Side-chain replacements in a nanobody directed at a bacterial DUF503 protein

A binder that covers a surface of mixed polarity must bury the nonpolar patches without leaving the charges beside them stripped of both water and partners. The site on this bacterial DUF503 domain-containing protein posed that problem. Its β-strands carried alanine, valine, threonine and histidine among acidic residues, and the adjoining loops presented arginines and a phenylalanine.

Target sequence: MFIYCLEIHLALPCFSLKEKRGIVKSITGRARNRFNVSCAEVARQDNPRVAVLGFVTISPDKGLARTALERVEDWIYEEWPDVEITGEDISLV

Starting nanobody sequence: QVQLVESGGGLVQAGGSLRLSCAASGSIEGLVLMGWYRQAPGKQRELVAAIKKRGTTHYADSVKGRFTISRDNAKNTVYLQMNSLKPGDTAVYYCNLILLVNREFDEYWGQGTQVTVSS

All structures here were modeled, and every effect on binding is a prediction drawn from them, not a measurement. Residues are numbered sequentially along each chain, without an antibody numbering scheme, and CDR1 to CDR3 are the nanobody's binding loops. Every replacement was made in the nanobody, and each mutant was compared with the parent sequence, meaning the best design up to that point.

1. Glu29→Ser and Leu33→Met in CDR1, with Lys52→Phe in CDR2, were strongly disfavored by the calculation. Glu29 had made no steady contact and Leu33 only grazed target Arg49, but Lys52 had hydrogen-bonded to the backbone of target Ala11 and Asp82 and packed against Ala11 and Glu84. A phenyl ring cannot form those bonds, although the mutant could not be placed reliably and the cause remained uncertain.

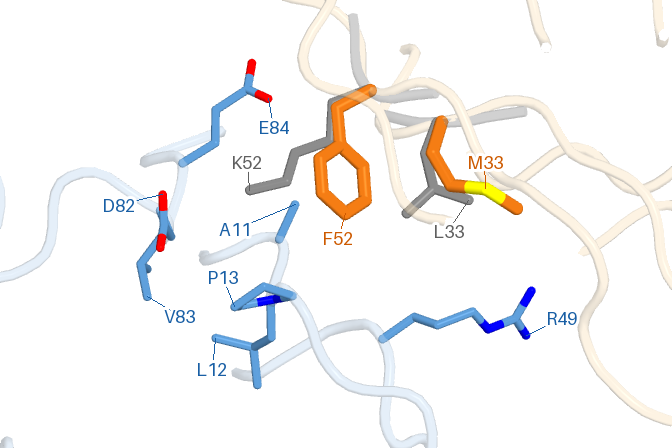
Lys52→Phe and Leu33→Met overlaid on the parent pose near target Ala11, Arg49, Asp82 and Glu84, with old side chains gray, new ones orange and target residues blue. Throughout, dashed lines are the polar contacts of just the one model drawn; the text goes by what most predictions agree on, which may be fewer bonds.

2. The calculation disfavored Glu107→Asp in CDR3. The glutamate had formed a salt bridge with target Arg49. Aspartate keeps the charge but is one methylene shorter, so reach may have mattered; no dependable model emerged to confirm this.

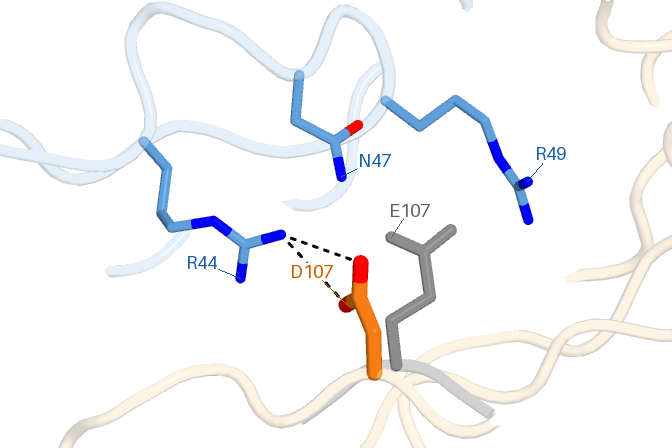
Glu107→Asp beside target Arg44, Asn47 and Arg49.

3. A mutant combining Leu33→Glu, His58→Met and Leu100→Thr was disfavored. In the parent sequence, His58 of CDR2 rested on target Pro13 and Phe15, and Leu100 of CDR3 on target His9 and Thr86. Threonine offers less nonpolar surface than leucine, and any attraction between Glu33 and target Arg49 evidently did not rescue the set. The binding arrangement was left unresolved.

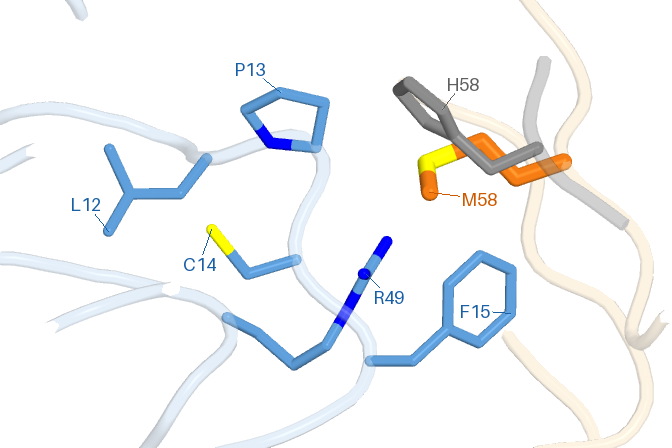
His58→Met near target Pro13, Cys14 and Phe15.

4. His58→Tyr, Ile98→Tyr and Leu100→Thr together were heavily disfavored. Ile98 of CDR3 had lain against target Arg49 and Val50, where a phenol ring may have been too bulky. Because the packing residues at 58 and 100 changed as well, and no credible complex resulted, the effects could not be separated.

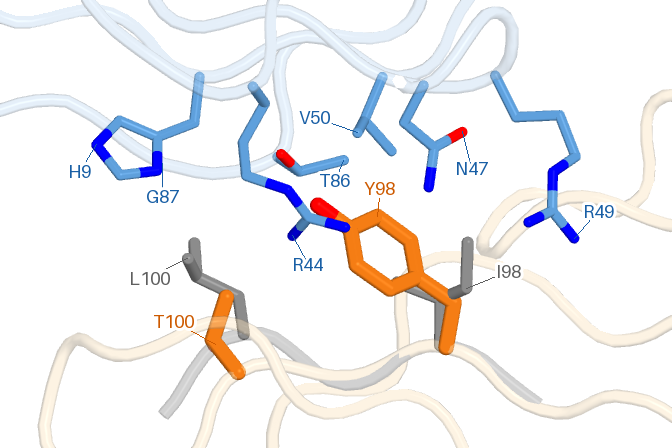
Ile98→Tyr and Leu100→Thr overlaid on the parent pose near target His9, Arg49, Val50 and Thr86.

5. Arg103→Leu in CDR3 was strongly disfavored on its own. The arginine had packed against target Asp89 and formed a salt bridge with it. Leucine gives a carboxylate neither a countercharge nor a hydrogen bond, which probably explains why the nanobody no longer settled into a defined position.

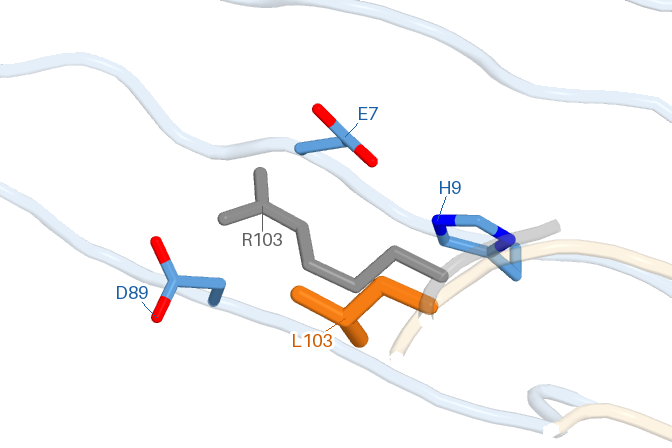
Arg103→Leu beside target Glu7, His9 and Asp89.

6. The calculation strongly disfavored Val32→Glu, Asn96→Met and Leu100→Asp in combination. Val32 of CDR1 and Leu100 had both covered target Thr86, while Asn96 of CDR3 hydrogen-bonded to target Arg49. The mutant, which gave no trustworthy model, put carboxylates at two packing positions and removed a polar partner. Burying those charges on an already acidic sheet would be expected to be costly.

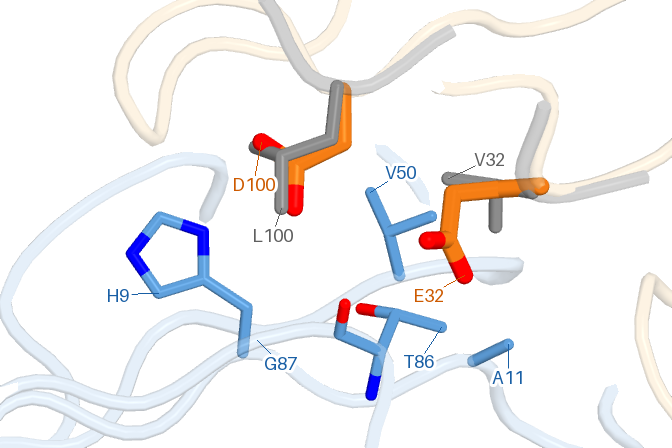
Leu100→Asp and Val32→Glu overlaid on the parent pose near target His9, Ala11 and Thr86.

7. Lys52→Ala, His58→Asn and Glu104→Gln were also strongly disfavored as a group. Glu104 of CDR3 had lacked a steady partner, so the likelier losses lay in CDR2. Alanine could keep neither the hydrogen bonds of Lys52 nor much of its packing, and asparagine removed the ring beside target Pro13 and Phe15. The mutant's placement was too uncertain to test either idea.

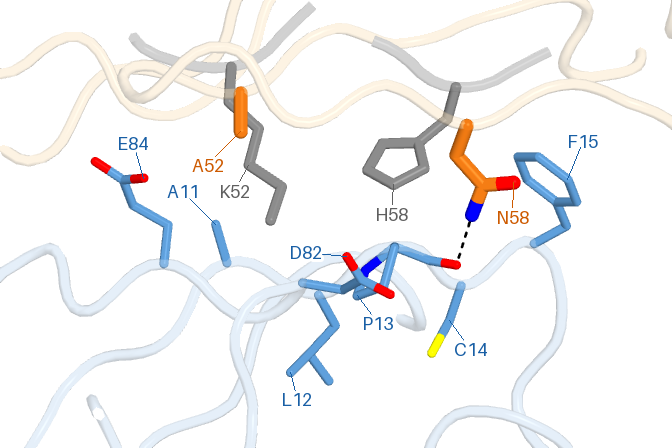
Lys52→Ala and His58→Asn near target Ala11, Pro13, Phe15 and Glu84.

8. Asn96→Asp, Leu100→Val and Phe105→Tyr, all in CDR3, were disfavored by a wide margin. Phe105 had nestled among target His9, Arg44, Val50 and Val52, with a backbone hydrogen bond to Arg44. An added hydroxyl may have fitted poorly there, but the shorter side chain at 100 or the new charge beside target Arg49 could also have contributed. No reliable structure distinguished these possibilities.

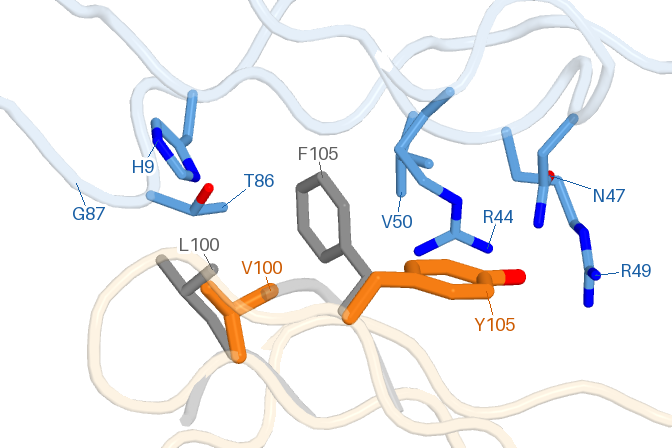
Phe105→Tyr and Leu100→Val overlaid on the parent pose near target His9, Arg44, Val50 and Thr86.

9. Leu33→Glu, Lys52→Tyr and Arg103→Asn made a strongly disfavored mutant. Its orientation on the target was undetermined. It gave up the lysine that bonded to the target backbone and the arginine that paired with target Asp89. Since replacing Arg103 alone had been costly, the result said little about the other two positions.

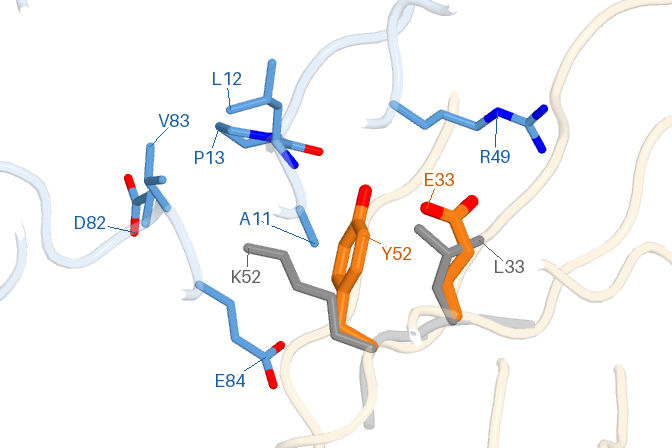
Lys52→Tyr and Leu33→Glu overlaid on the parent pose near target Ala11, Arg49, Asp82 and Glu84.

10. Ile98→Phe was strongly disfavored by the calculation. The side chain stayed nonpolar, yet the complex could no longer be modeled with confidence. Together with the tyrosine in mutant 4, this suggested that the space against target Arg49 and Val50 suited a branched aliphatic group better than a broad ring.

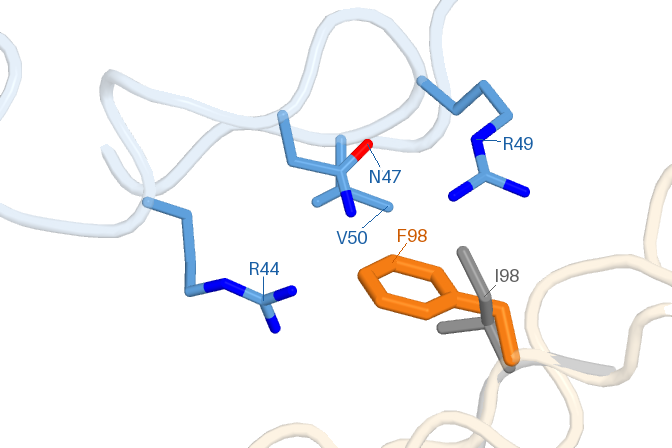
Ile98→Phe overlaid on the parent pose beside target Arg49 and Val50.

11. The set Lys52→Arg, Arg103→Phe and Phe105→Lys was heavily disfavored. Position 52 kept its charge, but position 103 lost the means to pair with target Asp89, and a cation replaced the ring lying between target Arg44 and two valines. Either CDR3 change could plausibly account for the lack of a well-defined complex.

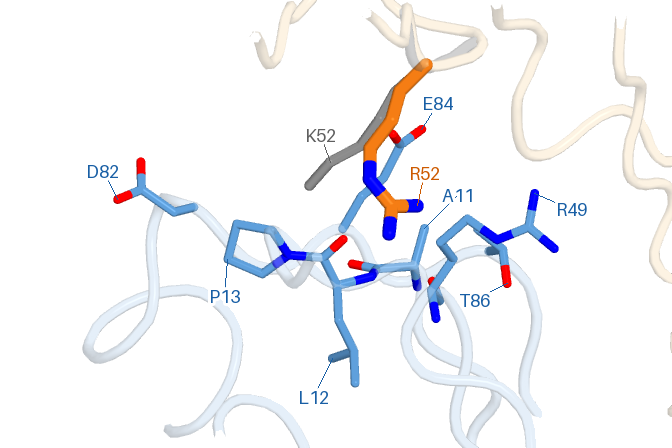
Lys52→Arg overlaid on the parent pose near target Ala11, Asp82 and Glu84.

12. Leu33→Ser, Lys52→Leu and Arg54→Lys were favored by the calculation, and this mutant became the parent sequence. Ser33 hydrogen-bonded to target Arg49, which leucine had only brushed. Leu52 gave up the lysine's backbone bonds and lightly touched target Ala11, Arg49 and Glu84, while Lys54 packed on Glu84 as arginine had. Elsewhere, Arg103 gained a backbone hydrogen bond to target His9, but Asn96 and the framework residue Tyr37 lost their bonds to Arg49, and Tyr37 its packing too. With contacts both gained and lost, this comparison could credit no single replacement.

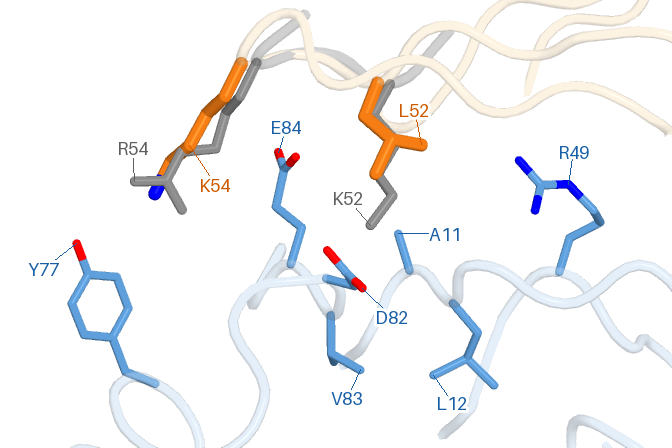
Lys52→Leu and Arg54→Lys near target Ala11, Asp82 and Glu84.

13. The calculation strongly favored His58→Ser, which was carried into the parent sequence. Serine kept the contact with target Phe15 but not that with Pro13. The gains appeared elsewhere: Val32 packed on target Ala11, Tyr37 recovered its hydrogen bond to target Arg49, and Lys54 made a backbone hydrogen bond with target Glu84. A smaller side chain may have let the nanobody seat more closely. Methionine, tyrosine and asparagine are all larger, though none had been tested alone.

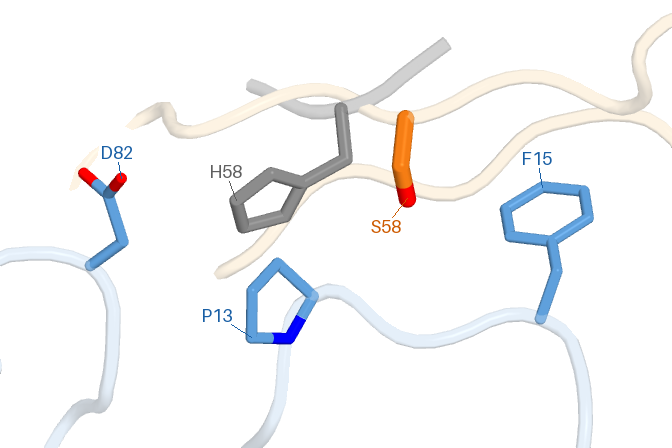
His58→Ser beside target Pro13 and Phe15.

14. Val32→Phe was strongly disfavored. Valine by now packed on both target Ala11 and Thr86, and the mutant yielded no convincing complex. A large ring at so close a contact probably held the surfaces apart.

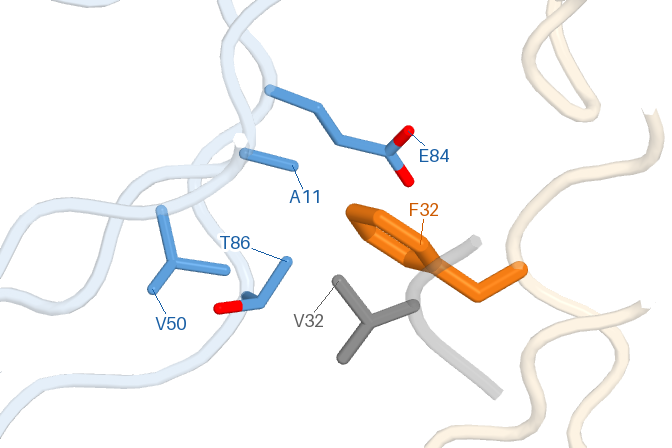
Val32→Phe near target Ala11 and Thr86.

15. Leu52→Lys, a return to the starting residue, was disfavored by a large margin. Leucine had packed on target Ala11 and Glu84 in the parent sequence, whereas the mutant could not be positioned with assurance. Despite its earlier hydrogen bonds, lysine was therefore the poorer choice in this background, perhaps because the reseated interface left its charge poorly solvated. Nonpolar character alone may not suffice, since phenylalanine and alanine had appeared here in disfavored combinations.

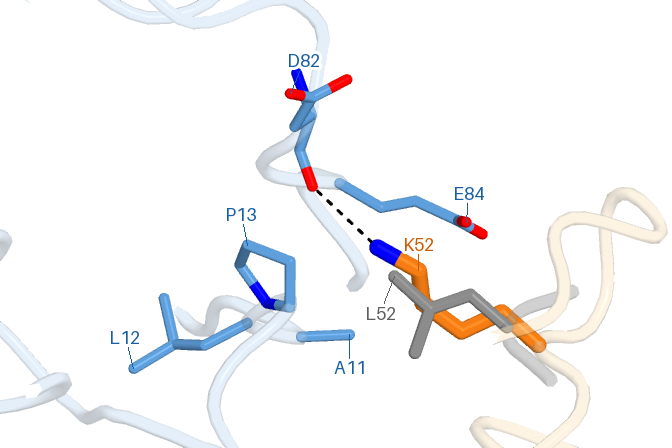
Leu52→Lys near target Ala11, Asp82 and Glu84.

16. Gly55→Pro, Leu100→Tyr and Arg103→Met were disfavored together. Tyr100 kept the packing on target His9 and Thr86, reached Gly87 and hydrogen-bonded to His9. Met103, however, merely packed on His9, whereas arginine had made a salt bridge to target Glu7, a backbone bond to His9 and a contact with Asp89. Pro55 lost the slight touch of glycine on target Glu84. Nearby, Leu52 shifted from target Glu84 to Pro13 and Ser58 from target Phe15 to Cys14, and Phe105 gained target Thr86. The new contacts apparently did not repay the losses, among which the arginine was a likely contributor.

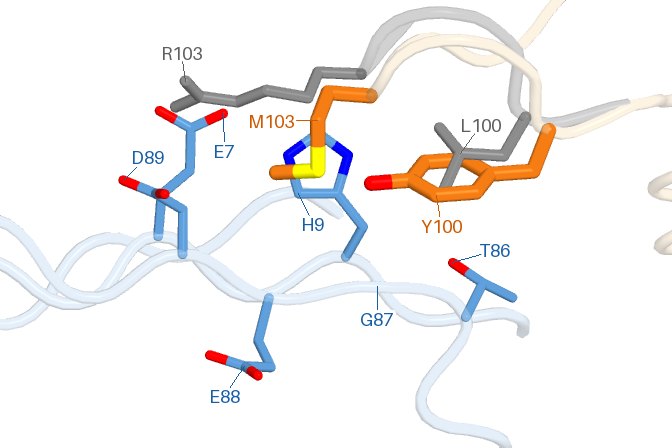
Leu100→Tyr and Arg103→Met near target Glu7, His9, Thr86 and Asp89.

17. Lys53→Arg in CDR2 was neither favored nor disfavored, and the parent sequence was kept. Lysine had only skimmed target Glu84, and arginine skimmed Glu84 and Ile85. Either cation seemed acceptable at so peripheral a position.

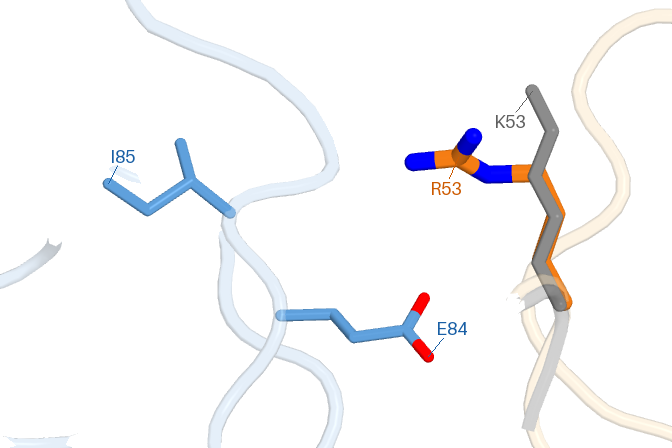
Lys53→Arg beside target Glu84 and Ile85.

18. The calculation was essentially indifferent to Lys54→Arg, which was not retained. Both residues packed on target Glu84 and made the same backbone hydrogen bond with it. This reversal suggested that the replacement at 54 had contributed little to mutant 12.

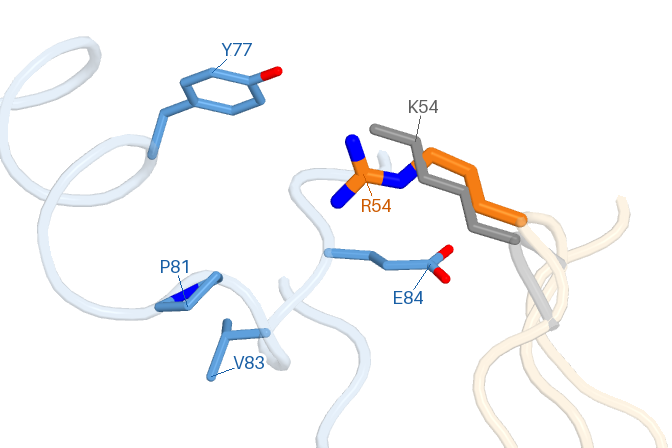
Lys54→Arg near target Tyr77, Val83 and Glu84.

The best design was mutant 13, carrying Leu33→Ser, Lys52→Leu, Arg54→Lys and His58→Ser. The calculation strongly favored it over the starting nanobody, although its interface was modeled with only moderate confidence.

Final nanobody sequence: QVQLVESGGGLVQAGGSLRLSCAASGSIEGLVSMGWYRQAPGKQRELVAAILKKGTTSYADSVKGRFTISRDNAKNTVYLQMNSLKPGDTAVYYCNLILLVNREFDEYWGQGTQVTVSS

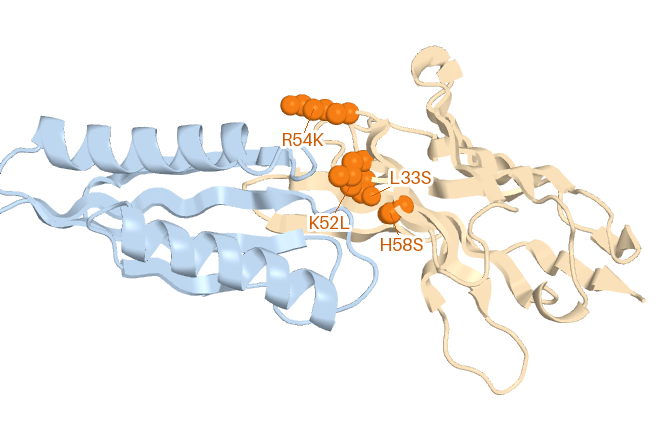
The whole final complex, with the target pale blue, the nanobody pale orange and the side chains that differ from the start as orange spheres.

For this target, the predictions favor compact nonpolar side chains at the center of the interface: nanobody Val32 and Leu52 over target Ala11, Ile98 against target Arg49 and Val50, and Leu100 over target His9 and Thr86. Phe105 supplies a ring beside target Val50 and Val52, although it and Leu100 were varied only in combinations. A small serine is preferred at 58, where it joins framework Leu47 and Ala60 around target Phe15.

Around this core, the models favor matched polar partners. Ser33, Tyr37 and Asn96 hydrogen-bond to target Arg49, Arg103 meets target Glu7 and Asp89, Glu104 pairs with target Arg44, and Glu107 bonds to target Asn47. Lysine and arginine appear interchangeable at 53 and 54. The predictions argue against aromatic rings at 32 or 98, restoring lysine at 52, shortening Glu107 and removing the charge at 103, and, less certainly, against placing charges on the central packing positions.